An exposed tryptophan marked this site on inosose dehydratase from Eubacteriales, and side chains from several strands of an 84-residue minibinder gathered around it. All structures and binding changes described here were computed, not measured.

Target sequence: MYNLKFGCQSYPWKMGKHFGQLPRMLKVAAEAGIVCCFHPNSAKNSLFRTEEDYEAMFELIQPTAIGWAPDVGHIENGGMSAIEQMKAHRDLIRHVHFKDRIAQNEWAVMGEGKIDYPAIIQYLAETGYLGWIMVEDESPRAETDSDGVVAEDGKYMCRQIHR

Starting binder: MIVRATAYFSDDEFTILAEDEDGNVYLFRARGVDDDGNPIFEAVKLRLLYSVNDLNGNEVPIFSAIGDDDNGKRRTTVAIRLPS

Predicted structure:
Amino acid sequence: MYNLKFGCQSYPWKMGKHFGQLPRMLKVAAEAGIVCCFHPNSAKNSLFRTEEDYEAMFELIQPTAIGWAPDVGHIENGGMSAIEQMKAHRDLIRHVHFKDRIAQNEWAVMGEGKIDYPAIIQYLAETGYLGWIMVEDESPRAETDSDGVVAEDGKYMCRQIHR
Amino acid sequence: MIVRATAYFSDDEFTILAEDEDGNVYLFRARGVDDDGNPIFEAVKLRLLYSVNDLNGNEVPIFSAIGDDDNGKRRTTVAIRLPS
């Protein structure tokens, strides 16, 4: 059973600005028995964005207790095949994020982009993935029609689990 | 009482996705430290969007959240755990 102390504060800070706190966060999670997964993104200032970056990332985490939380959209945006990266490193995956993509830095509602999500979902199912899939929608519509985007992303995912 | 949790992190984020014994789902996002240096998390309870049955008749809940990130950018999340 996990026992974490929680509070709510309006702090004007980001984790990246306070990266020195990461060891403490990892320690707290480990003491609670929580698996921590590294989750690279694809912004131009990201530490791990490209294929070479991902090779370095896997070498760093492989000998540790840290897992990998791929974001399919960010992998594709970094110039890689998400399904091939996931196949090559399946044993590291403990958490998964989805976002759909039309083109470089151009995000879409699930099903309106070009990523073959049916194939990726089938792969996860066939290899026994029982963790979470989180759709992190960054499409332009998410800013102006958040309820509609949530409904469409949910409907898309519902159709996939019935296949 | 929390019965399952997984954390994911990057250079900008440390978040715990957690489930309680009643089937509620939460995101705990690191937002700072208190005066003793302990992490402070902001809790977001995900809303049950709806449930569907898989081909074996198992109920699969679908959760959602709408909120803003640290930069004020609107974020939407849909979360699902694949059935066993």

That tryptophan was target Trp132. The binder's first and last strands paired backbone to backbone with target strands, around Cys37 and Val135 respectively. Each step made replacements in the template, meaning the best design so far, which at first was the starting binder.

## Step 1: binder positions 9 and 11

Relative to the template, p.Phe9Tyr with p.Asp11Leu made an equivalent predicted binder. On the first strand, Tyr9 kept phenylalanine's backbone hydrogen bonds and its hydrophobic pocket, which included target Leu22, Leu26, Phe38 and Ile66. Loop residue 11 traded a backbone hydrogen bond with target Gly16 for packing against Phe19 and Leu47. Neither replacement was kept.

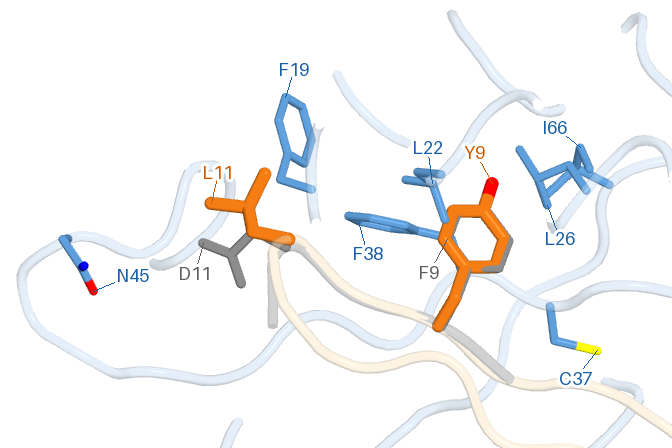
p.Phe9Tyr and p.Asp11Leu with target Phe19, Leu22, Leu26 and Phe38; old side chains are gray, new ones orange and target residues blue. In every panel, a dashed line is a polar contact in that particular model; only those that persist from model to model count as bonds in the text.

## Step 2: binder positions 27 and 40

After p.Leu27Phe and p.Ile40Leu, the binder was expected to bind as before. Phe27, on the third strand, rested on target Met134 as leucine had. Leu40, on the fourth, met target Lys5, Gly7 and Gln9, where isoleucine had no lasting contact. Despite this added packing, the template stayed.

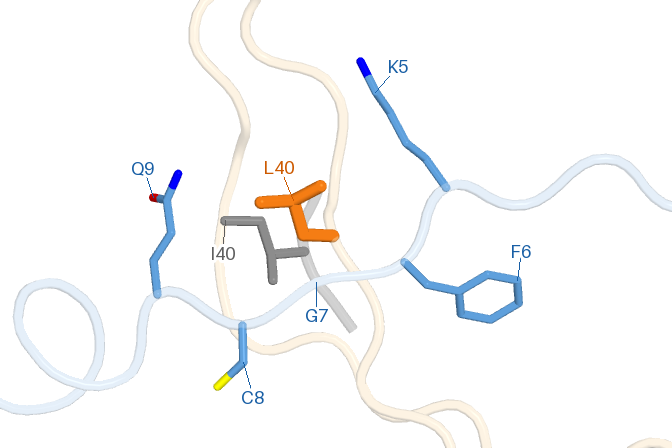
p.Ile40Leu beside target Lys5, Gly7 and Gln9.

## Step 3: binder positions 55 and 80

When p.Leu55Pro and p.Ile80Leu were introduced, predicted binding improved. Loop residue 55 only grazed the target in either form. On the last strand, Leu80 preserved the backbone bond to target Ile133 and the contact with Ile161, and also reached Met157. Binder Leu82 gained target Ala125.

Leucine branches farther from the backbone than isoleucine and may have fitted this hydrophobic patch better, although its effect was not isolated. Both replacements entered the template.

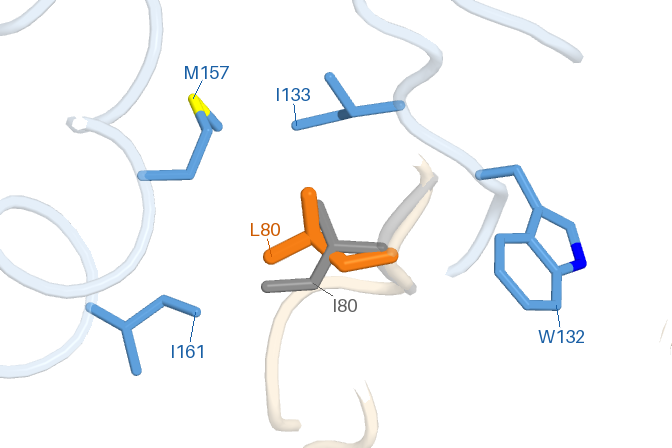
p.Ile80Leu with target Ile133, Met157 and Ile161.

## Step 4: binder positions 31, 39 and 78

The variant carrying p.Arg31Ile, p.Pro39Phe and p.Val78Leu kept the template's predicted interaction strength. Ile31 only brushed target Trp13, against which arginine had packed. On the fourth strand, Phe39 retained target Met25, gave up Val28, and added Gln21, Arg24 and a backbone bond to Lys5. Leu78, on the last strand, lost target Val150. Gains and losses may have cancelled, and the set was dropped.

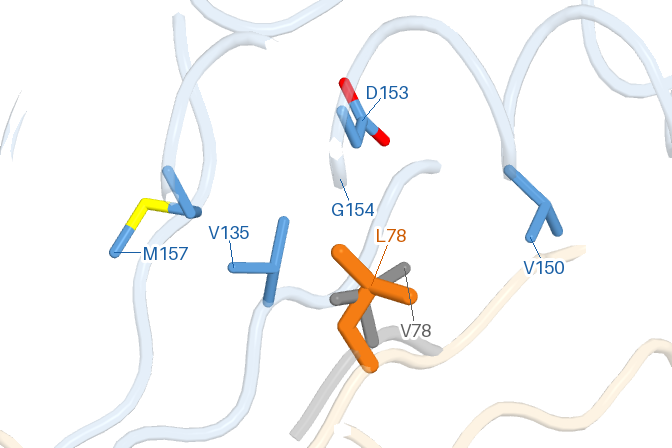
p.Val78Leu among target Val135, Val150 and Asp153.

## Step 5: binder positions 31 and 69

With p.Arg31Ile and p.Asp69Asn, the design was predicted to be the template's equal. Third-strand residue 31 lost its packing on target Trp13, suggesting that this contact mattered little. Asn69 just skimmed target Glu138, whereas aspartate had no regular partner. The template was unchanged.

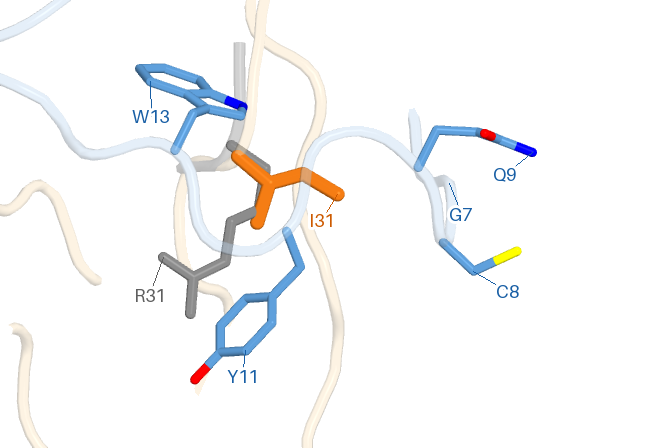
p.Arg31Ile near target Gln9, Tyr11 and Trp13.

## Step 6: binder positions 32, 76 and 80

After p.Gly32Asp, p.Thr76Arg and p.Leu80Val, the binder was expected to bind more loosely. Third-strand residue 32, previously almost out of contact, formed a salt bridge with target Lys17. On the last strand, Arg76 kept threonine's contacts and added target Ala142, while the shorter Val80 lost target Met157.

That loss mirrored step 3 and was a plausible cause, though the other replacements could have contributed. All were discarded.

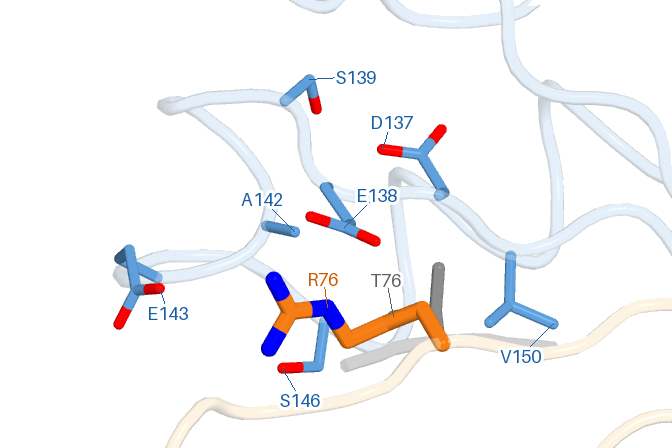
p.Thr76Arg with target Asp137, Ala142, Ser146 and Val150.

## Step 7: binder positions 27 and 73

When p.Leu27Glu and p.Lys73Gln were introduced, modelled binding held steady. Glu27 gave up packing on target Met134 and placed a negative charge near Glu136, which would normally be unfavorable. The contacts did not explain this tolerance. Residue 73, on the last strand, remained at the fringe near target Glu143. Neither was retained.

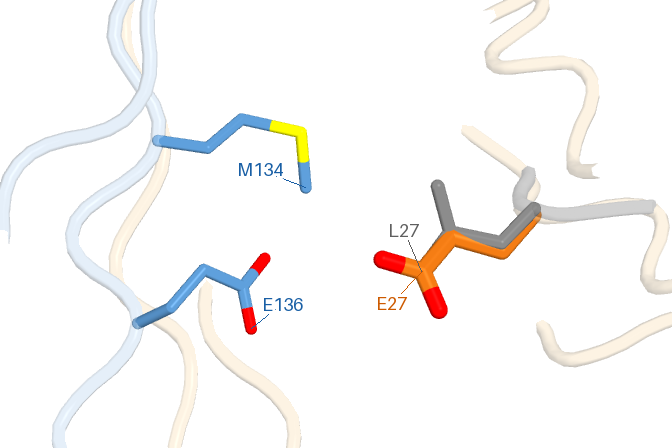
p.Leu27Glu beside target Met134 and Glu136.

## Step 8: binder positions 2 and 27

The interaction made by the p.Ile2Phe and p.Leu27Phe variant matched the template's in predicted strength. Near the binder's N-terminus, Phe2 hardly met target Tyr2, which isoleucine had rested against. Phe27 again lay on target Met134, so a ring there seemed to offer nothing beyond leucine. The template stood.

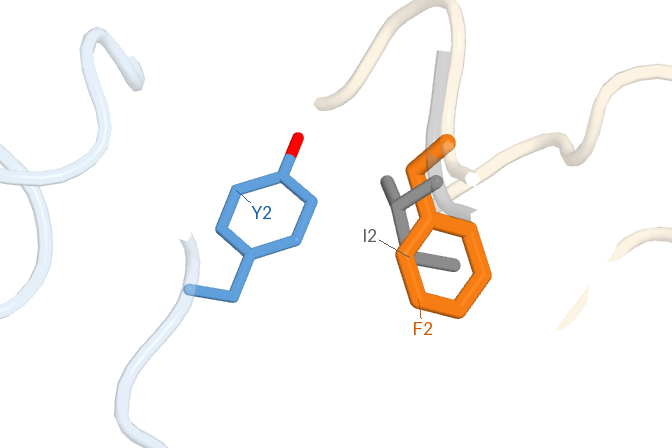
p.Ile2Phe next to target Tyr2.

## Step 9: binder positions 19, 36 and 53

Relative to the template, p.Glu19Asp, p.Asp36Phe and p.Asn53Met gave a comparable predicted binder. On the second strand, the shorter Asp19 lost glutamate's hydrogen bond and packing with target Trp132, apparently at little cost. Loop residue 36 lost a faint contact with target Arg24. Met53, on the fifth strand, still bonded to target His162 through its backbone, which needs no particular side chain. None was carried forward.

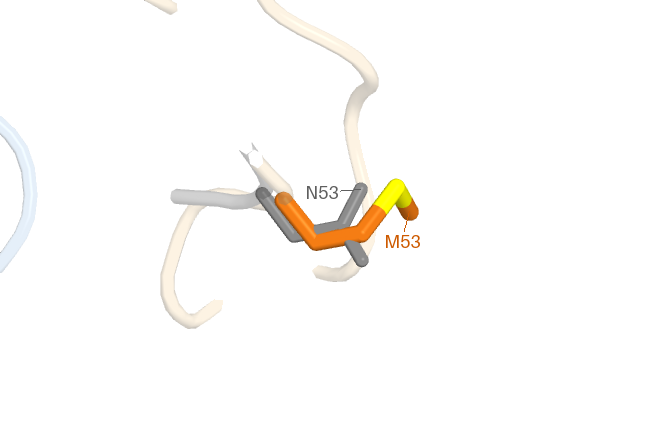
p.Asn53Met, with no target residue close enough to be drawn.

## Step 10: binder positions 39, 53 and 81

After p.Pro39Phe, p.Asn53Lys and p.Arg81Lys, the binder was expected to bind tighter. Where proline had touched target Met25 and Val28, the broad ring of Phe39 covered Leu4, Gln21, Arg24 and Met25. Lys53 kept the backbone bond to target His162. Loop residue Lys81 stayed on target Trp132 but lost arginine's hydrogen bond to the Leu130 backbone. Elsewhere, binder Arg75 gained a salt bridge with target Glu138.

The ring's packing may have helped, but it had brought no net gain with different companions in step 4, so the credit belonged to the combination. All three joined the template.

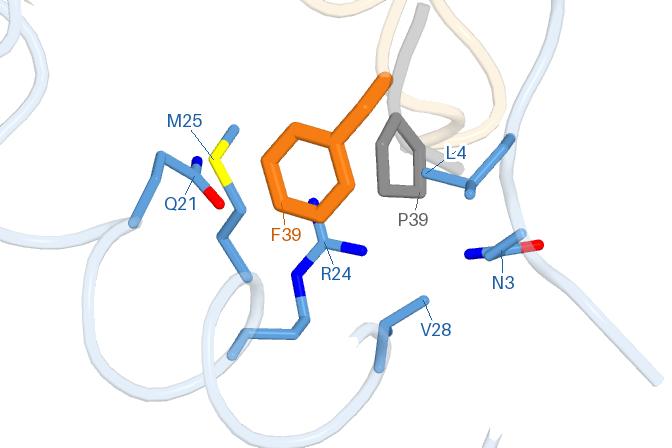
p.Pro39Phe among target Leu4, Gln21, Arg24, Met25 and Val28.

## Step 11: binder positions 70 and 78

When p.Asp70Arg and p.Val78Leu were introduced, predicted binding stayed level. Loop residue 70 lost its marginal contacts with target Trp13 and Lys14. Leu78 exchanged target Val150 for Val135 while keeping its backbone bond, apparently an even trade of hydrophobic partners. Both were set aside.

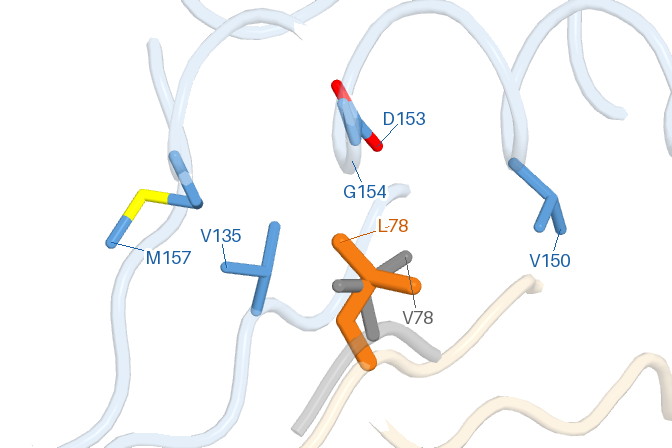
p.Val78Leu with target Val135, Val150 and Asp153.

## Step 12: binder positions 49, 54 and 63

The variant with p.Leu49Val, p.Asp54Glu and p.Phe63Ile lost predicted strength against the template. On the fifth strand, Val49 still touched target Val150 and residue 54 remained unengaged. Ile63, on the sixth, still met target Trp132. Binder Arg74, however, lost its packing on target Ala142 and its backbone bond to Glu143.

The smaller side chains at 49 and 63 may have buried less surface, but their unchanged partners left the cause unclear. The set was rejected.

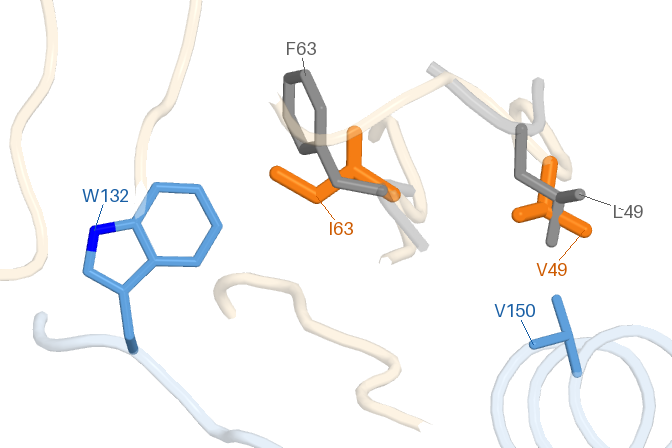
p.Leu49Val and p.Phe63Ile with target Val150 and Trp132.

## Step 13: binder positions 9 and 28

With p.Phe9Met and p.Phe28Met, the design was predicted to be as good a binder as the template. Met9 kept the backbone bonds and much of the pocket but lost target Cys36 and Ile66. Met28, on the third strand, lay against target Phe6 as before. Flexible, nonpolar methionine seemed an adequate substitute for both rings, but the phenylalanines stayed.

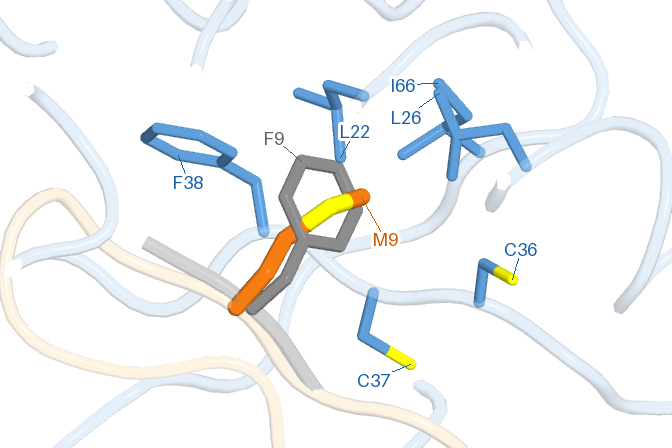
p.Phe9Met among target Leu22, Leu26, Cys36, Phe38 and Ile66.

## Step 14: binder positions 8 and 66

After p.Tyr8Val and p.Ile66Thr, the binder was expected to hold the target more loosely. On the first strand, Val8 retained target His39 and His95 but fell short of tyrosine's other partners, His97 and Met134. On the sixth, the smaller, polar Thr66 kept target Ser146 but lost Asp147 and Val150.

Either loss of packing could have been responsible, and new hydrogen bonds from binder Asp11 and Asp12 to target Asn41 evidently did not compensate. Neither replacement was adopted.

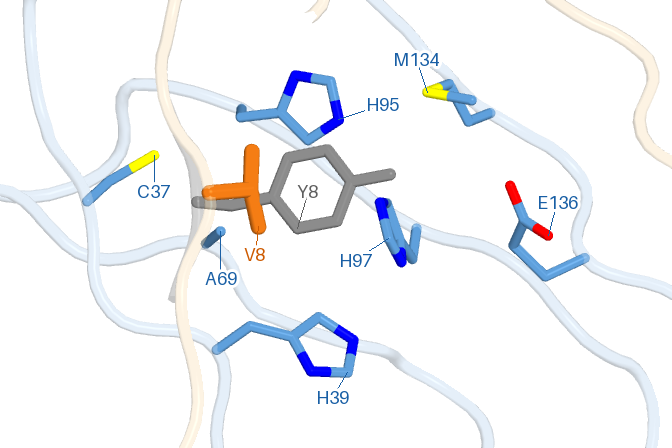
p.Tyr8Val with target His39, His95, His97 and Met134.

## Step 15: binder positions 76 and 78

When p.Thr76Val and p.Val78Leu were introduced, computed binding held steady. Val76, shaped much like threonine, kept the backbone bond to target Asp137 and the packing on Ser146, Val149 and Val150, suggesting the hydroxyl was dispensable. Leu78 again swapped target Val150 for Val135. The template was retained.

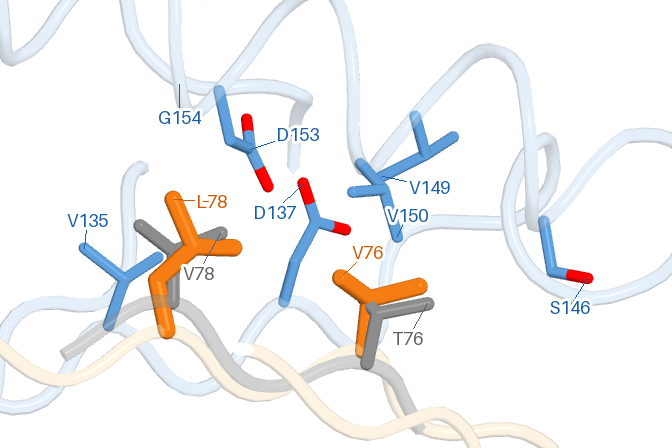
p.Thr76Val and p.Val78Leu with target Val135, Asp137, Ser146 and Val150.

## What the predictions favored

The best design came from step 10 and carried p.Pro39Phe, p.Asn53Lys, p.Leu55Pro, p.Ile80Leu and p.Arg81Lys. Its interface was confidently modelled, and it was predicted to bind better than the start.

Final binder: MIVRATAYFSDDEFTILAEDEDGNVYLFRARGVDDDGNFIFEAVKLRLLYSVKDPNGNEVPIFSAIGDDDNGKRRTTVALKLPS

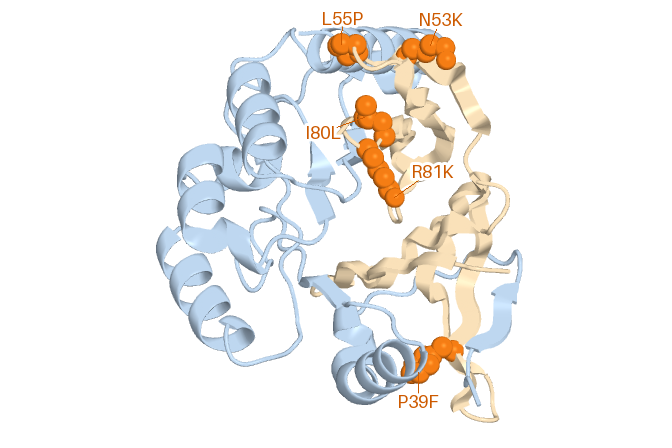
The final complex, with the target pale blue, the binder pale orange and side chains differing from the start as orange spheres.

The predictions favored backbone pairing through binder residues 7, 9, 76, 78 and 80, surrounded by hydrophobic packing. The preferred combinations included Leu80 reaching target Met157 and Phe39 covering Met25 and its neighbors. They also retained binder Tyr8 against the target's histidines, Phe63 on Trp132, and Leu49 and Ile66 on Val150.

Binder position 9 accepted phenylalanine, tyrosine or methionine, 76 threonine or valine, and 78 valine or leucine, while 27 and 53 tolerated varied chemistry. The changes to avoid were smaller side chains at 8, 49, 63, 66 and 80, and possibly aspartate at 32 or arginine at 76. Each appeared in a variant with weaker predicted binding, though none was tested alone.